Redesigning a minibinder against Campylobacter concisus pectate lyase

The surface this binder covers on Campylobacter concisus pectate lyase consists of exposed strands near the target's N terminus, the loops around them, and a stretch near its C terminus. The 84-residue minibinder lays one of its own strands along them, pairing backbone to backbone. All structures and outcomes here come from a model's predictions, and none has been measured in an experiment.

Target sequence: MLIGSRDSDGSSETRTITVAHNIFDNCAQRLPMARNAKVHVYNNFYDSKDGFYDQKYAIGVRFGSLVYAQNNYFTNGVKISYKCNKGTIFESGNIDLSKKGSVCEKLDKPPFEPPYKFKLTLASNVQNEVNKNAGTGKLAVIK

Starting binder: GKYRYKGNIRAILTKDGKEKEIKKSFSAPRKENRVLEKETAEVDGASVTVEVAIDENGDLVVEFILSDKKASLTVDSSLSLKKS

Predicted complex (target, then binder):
Amino acid sequence: MLIGSRDSDGSSETRTITVAHNIFDNCAQRLPMARNAKVHVYNNFYDSKDGFYDQKYAIGVRFGSLVYAQNNYFTNGVKISYKCNKGTIFESGNIDLSKKGSVCEKLDKPPFEPPYKFKLTLASNVQNEVNKNAGTGKLAVIK
Amino acid sequence: GKYRYKGNIRAILTKDGKEKEIKKSFSAPRKENRVLEKETAEVDGASVTVEVAIDENGDLVVEFILSDKKASLTVDSSLSLKKS
């Protein structure tokens, strides 16, 4: 999942993208990969089963990106939870059982405030919530 | 091939309180260099193009291209690689 633009957009009016309530099962990488965007990644379930596919990384944090990652679940089938290249990340409330964890330097506070209200499910409950509803829109962002 | 990509994607483009939805489902063999789905949605002068493809390495690529810096996008999806 590639999110953002190749535009030379380092401006304060950087677009906001929400990646929430997704299931990523046996996907190699870019879940999402962010560049030139503010990306809120919350309540996603990341899995990869041994012997199916070589998982590379889950969340990519590229140049011009500001990533706020909350309450995601990464199973032990995930290789790398966060991979950074010139982007910025803050994370909280995640369950990260990935083999290598994060290879990012992380902020100690959110890089932006989401301009909407939202409801977080505890990371431990994410699998149950998204197994029923991922891709349906039933777990909508509260505005 | 021996593997198949399956997915459901819901994306909502929002501009100035107005919304437009894209919903895509796909199921295809894992074969490189293929576009599976492409759709553009537009609301209040903003657009998003969603492209679902399998790249030259056989990796699933879902790309969202937004035209407006003040528009927002919400994505919830189920994406998997299954043994067929």

Each mutant is made from the running best, initially the starting binder, and compared with it. Substitutions always refer to the binder.

1. S77V changes a serine in the binder's sixth strand that hydrogen bonds to target N22 through both side chain and backbone, and pairs with the backbone of target I23. The mutant ranks far worse, and the model cannot place it reliably on the target. Valine lacks the hydroxyl and adds a branch, either of which could matter in a tight polar site.

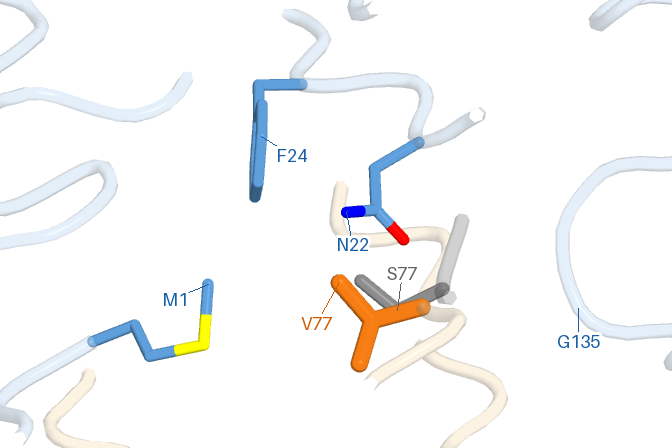
S77V with target M1, N22, F24 and G135, showing the old side chain in gray, the new one in orange and target residues in blue. Only one of the repeated predictions is pictured each time, with dashes for its possible hydrogen bonds; the discussion ignores those that don't recur across predictions.

2. T74N replaces a threonine in the same strand that rests against target T18. This is predicted to weaken binding. Asparagine still touches T18, so the contacts offer little explanation, though threonine's greater preference for strands may count.

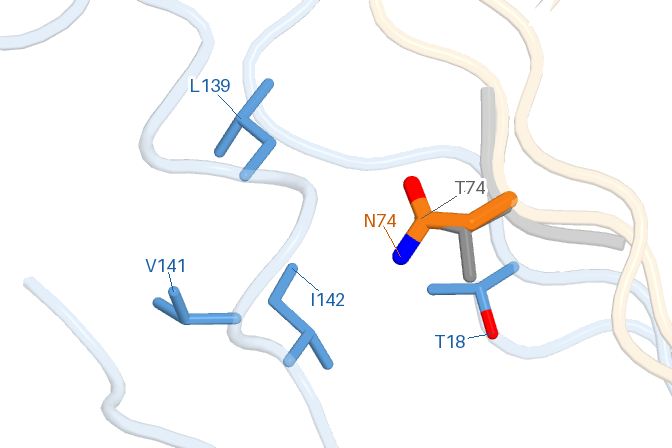
T74N beside target T18, L139, V141 and I142.

3. L79Y alters a sixth-strand leucine that lies against target F24 and pairs with the backbone of target I23 and D25. Predicted affinity is lower. Tyrosine keeps those contacts and reaches target C27, but binder D76 stops nestling against target G135. The larger ring may shift the strand.

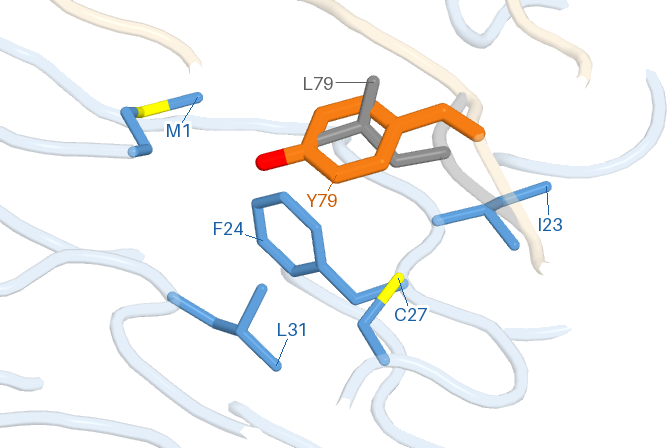
L79Y among target M1, I23, F24, C27 and L31.

4. L73R swaps out a sixth-strand leucine that touches target I17 while its backbone pairs with target T16 and T18. By the model, this mutant is far less likely to bind, and no dependable bound arrangement emerges. A long, charged side chain is probably a poor partner for isoleucine.

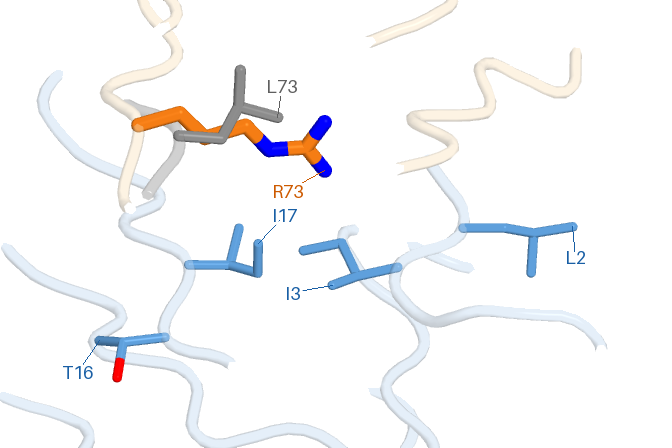
L73R with target L2, I3, T16 and I17.

5. K69P changes a loop lysine that touches target D9 and makes a backbone hydrogen bond with target R15. It is predicted to improve binding, and the mutant becomes the running best. Proline gives up both contacts and instead hydrogen bonds through its backbone to target T14. Its ring may stiffen the loop in a shape that leads well into the sixth strand.

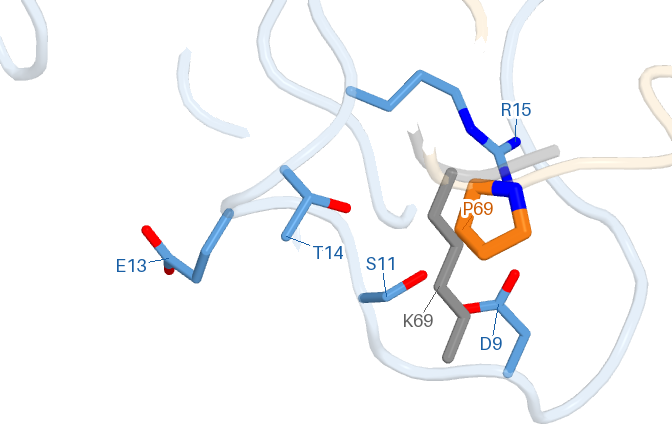
K69P near target D9, S11, E13, T14 and R15.

6. S77L again replaces the serine bonded to target N22 and I23. Predicted affinity is much lower, and the binder's position on the target becomes uncertain. Leucine does not branch next to the backbone as valine does, so added bulk or lost polarity is the likelier shared cause.

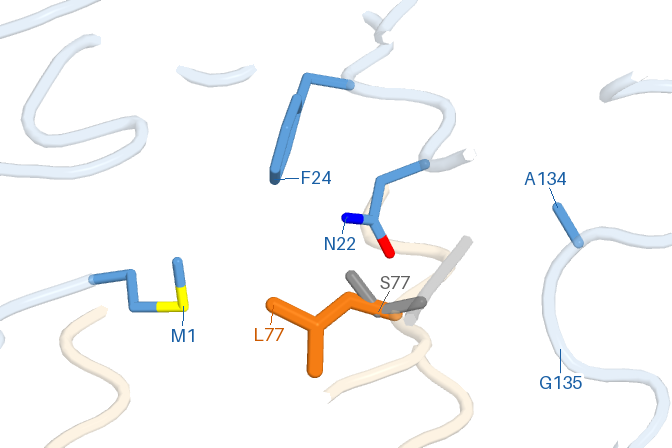
S77L with target M1, N22, F24, A134 and G135.

7. D59Y changes a fifth-strand aspartate that hydrogen bonds to target Q29 and Y53 and forms a salt bridge with target K56. The substitution is predicted to impair binding severely. Tyrosine leans on target A28 and Y53 but makes none of those polar bonds, and binder V61 loses touch with target L2. Aromatic contact seems a poor trade for a well-matched carboxylate.

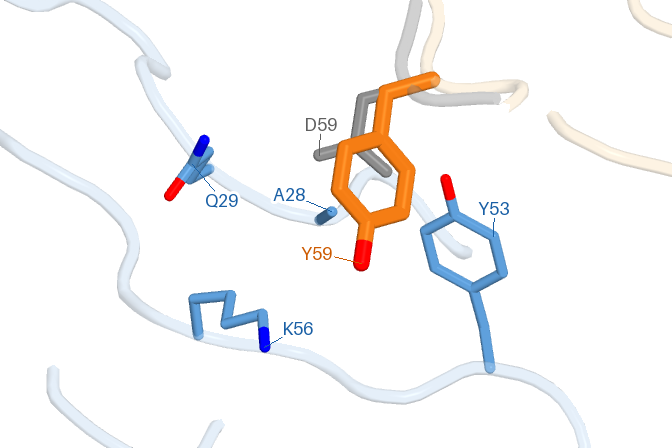
D59Y beside target A28, Q29, Y53 and K56.

8. L73Q puts glutamine in place of the leucine that meets target I17. The mutant ranks far worse. Backbone pairing with target T16 and T18 survives, but neither this residue nor binder L66 now touches I17. The two leucines may cover I17 together, which a polar amide would disrupt.

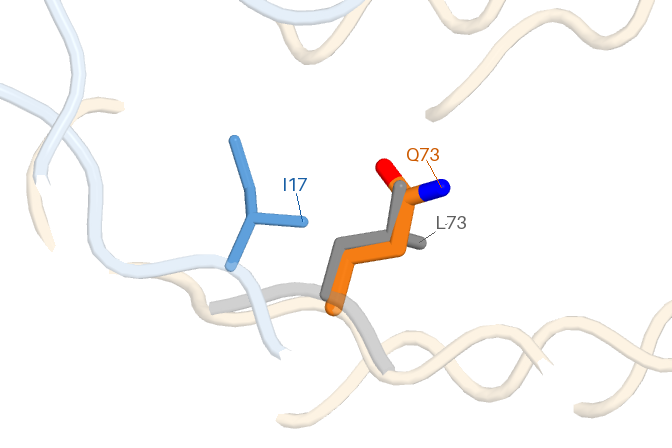
L73Q next to target I17.

9. L73N gives the same leucine, the neighbor of target I17, a shorter amide. It is predicted to weaken binding greatly. Again the backbone pairing holds and the I17 contact goes, and binder D59 also loses its salt bridge to target K56. Matching leucine's approximate shape is apparently insufficient without its hydrophobicity.

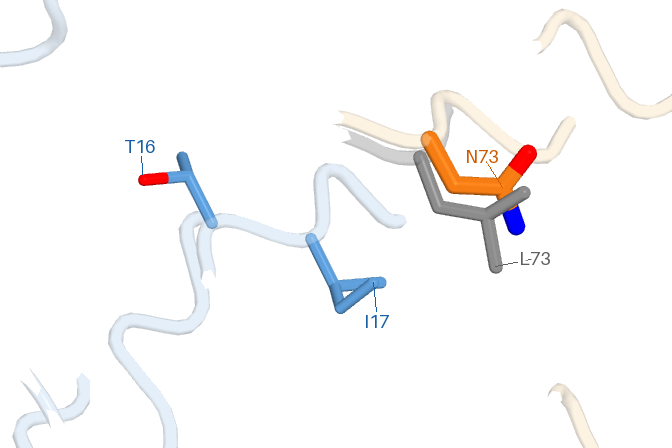
L73N with target T16 and I17.

10. L66Y and L79R come together. L66, in the fifth strand, touches target R15 and I17, while L79 lies against target F24. This mutant is much less likely to bind, by the model. Tyrosine contacts target T16 and I17 and hydrogen bonds to their backbone, and arginine keeps the F24 contact and strand pairing. However, binder E63 and F64 lose their hold on target L2, and binder R10 leaves target G137. The larger side chains may displace the fifth strand, but neither can be blamed individually.

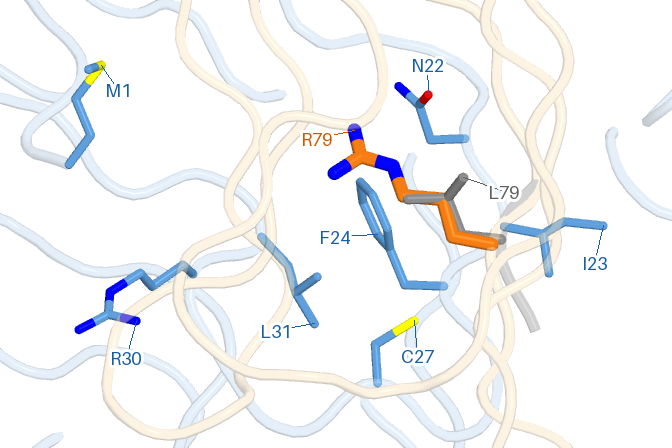
L79R among target M1, F24, C27, R30 and L31.

11. S77N exchanges the serine whose hydroxyl bonds to target N22 for a larger polar residue. It ranks worse. The backbone bonds to target N22 and I23 remain, but the side-chain bond is gone. Binder Y3 gains a hydrogen bond to the backbone of target F52, and binder V75 reaches target V19, without making up the difference. Polarity seems to soften the damage seen with valine and leucine, though serine still fits best.

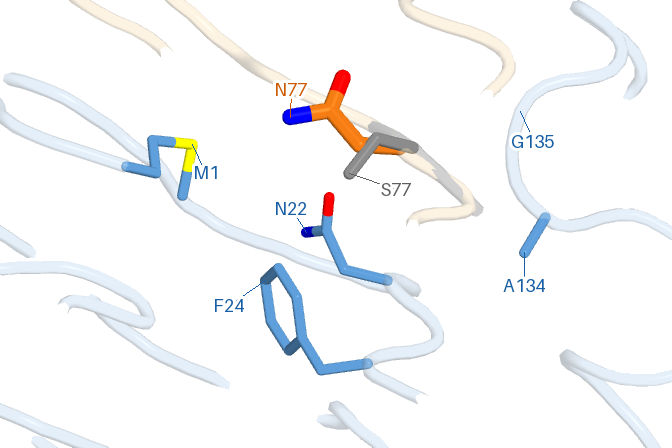
S77N with target M1, N22, F24, A134 and G135.

12. L73D places an acid where leucine touches target I17. Predicted affinity is far lower. Aspartate keeps only the backbone pairing with target T16 and T18, although binder S80 gains a hydrogen bond to target D25. Every polar or charged replacement tried here fares badly, suggesting that I17 needs a nonpolar neighbor.

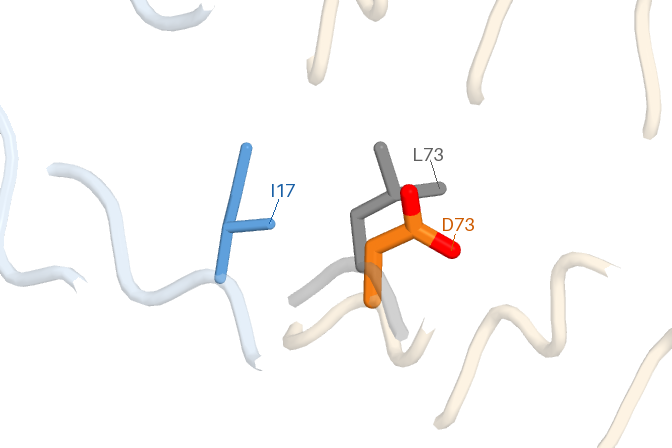
L73D next to target I17.

13. L79E replaces the leucine against target F24 with glutamate. This is predicted to impair binding. The F24 contact and backbone pairing persist, and binder R10 gains contact with target G135, so no lost interaction explains the result. A charge beside an aromatic ring may be costly to shield from water.

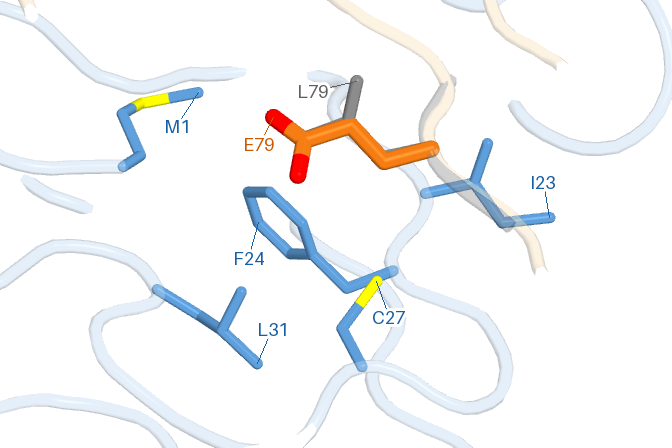
L79E among target M1, I23, F24, C27 and L31.

14. D76N and S78R change two sixth-strand residues. D76 touches target G135 and hydrogen bonds to its backbone, and S78 touches target A134. The pair is predicted to strengthen binding, and both substitutions join K69P in the running best. Asparagine hydrogen bonds to the backbone of target A20, H21, G135, T136 and G137. Arginine lies along target I23 and A134 and bonds to the backbone of target N131, while binder L66 loses contact with target I17. An amide can donate as well as accept hydrogen bonds, and arginine has reach, so both plausibly suit this exposed backbone. Their separate contributions are unknown.

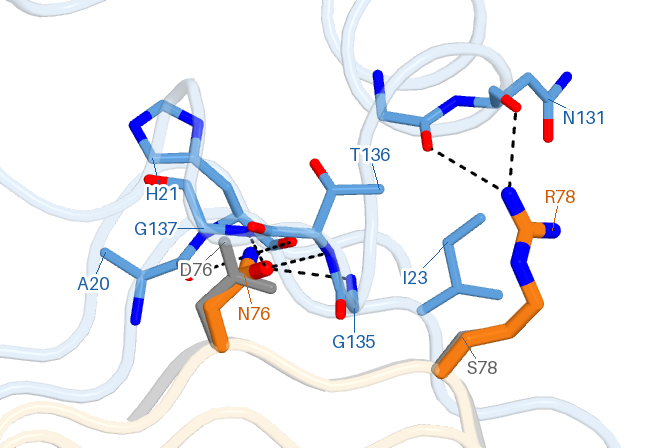
D76N and S78R with target A20, H21, I23, N131, G135, T136 and G137.

15. Y5I changes a first-strand tyrosine that hydrogen bonds to target Y53. By the model, the mutant is less likely to bind. Isoleucine makes no lasting contact with the target, probably because it lacks both tyrosine's length and its hydroxyl.

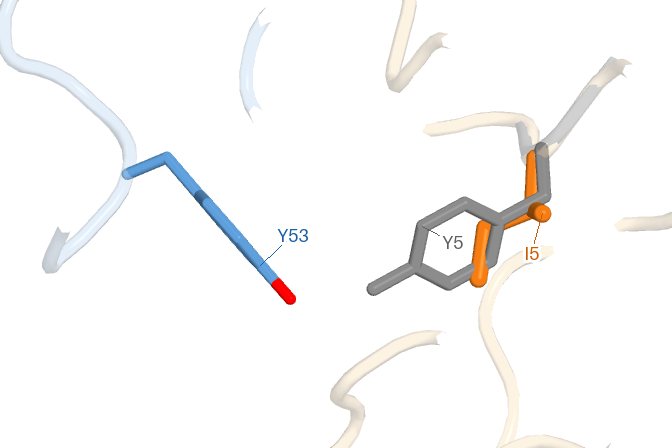
Y5I near target Y53.

16. R10Y replaces a first-strand arginine that touches target G137 and hydrogen bonds to its backbone. Predicted affinity is higher, so R10Y is carried forward into the running best. Tyrosine gives up the hydrogen bond but lies against target T136 and G137, and binder L66 regains target I17. A flat ring may cover this glycine-rich loop better than a flexible chain does.

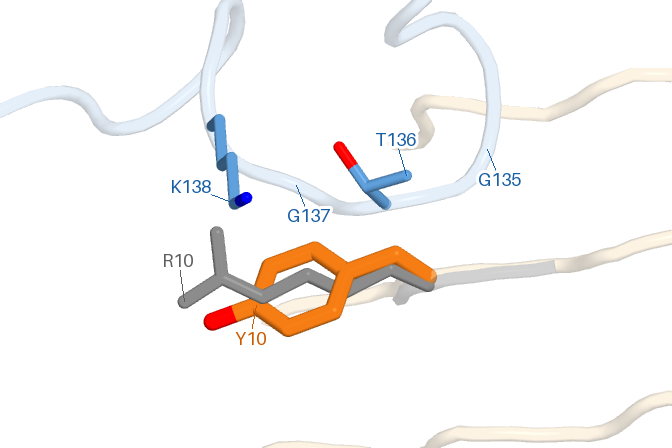
R10Y with target G135, T136, G137 and K138.

17. V61I and K82M are combined. V61, in the fifth strand, touches target L2, and K82, in the sixth, only grazes target F52. Predicted binding is essentially unchanged, and neither substitution is kept. Isoleucine just brushes target R30, methionine stays marginal to F52, and binder S80 loses contact with target D25. Both positions may be tolerant, or their effects may cancel.

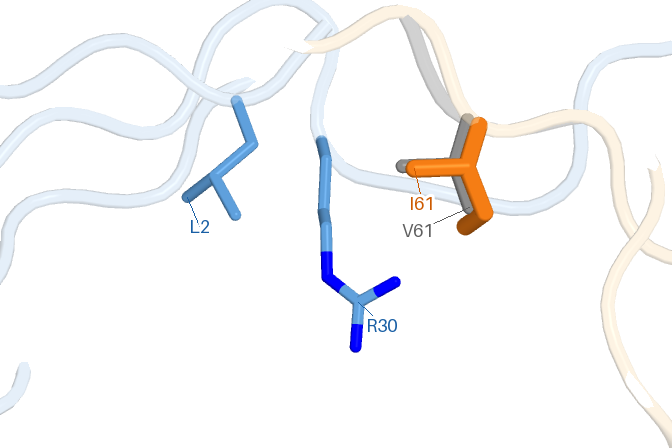
V61I with target L2 and R30.

The best design overall is mutant 16, which carries R10Y, K69P, D76N and S78R. It ranks far better than the starting binder, and the model is confident in its interface.

Final binder: GKYRYKGNIYAILTKDGKEKEIKKSFSAPRKENRVLEKETAEVDGASVTVEVAIDENGDLVVEFILSDPKASLTVNSRLSLKKS

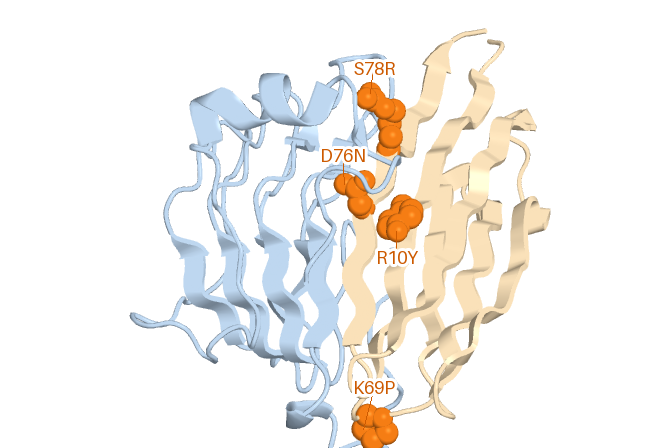
The final complex, with the target in pale blue, the binder in pale orange and the side chains that differ from the start as orange spheres.

Against this target, the predictions favor a binder whose residues 73 to 81 pair with the target backbone from T16 to N26, while binder V62 and F64 pair with target L2. The side chains need to match as well: leucine at binder 73 against target I17, threonine at 74 against target T18, a small serine at 77 bonding to target N22, and leucine at 79 against target F24. Around target Y53 they favor the polar bonds of binder Y5 and D59, with D59 also reaching target Q29 and K56.

The predicted gains come around that core: proline in the binder loop at 69, asparagine at 76 together with arginine at 78 to engage the backbone of target N131 and G135 to G137, and tyrosine at 10 over target T136 and G137. The predictions argue against polar or charged residues at binder 73, larger side chains at 77, a charge or bulky ring at 79, and trading away the hydrogen bonds at 5 and 59.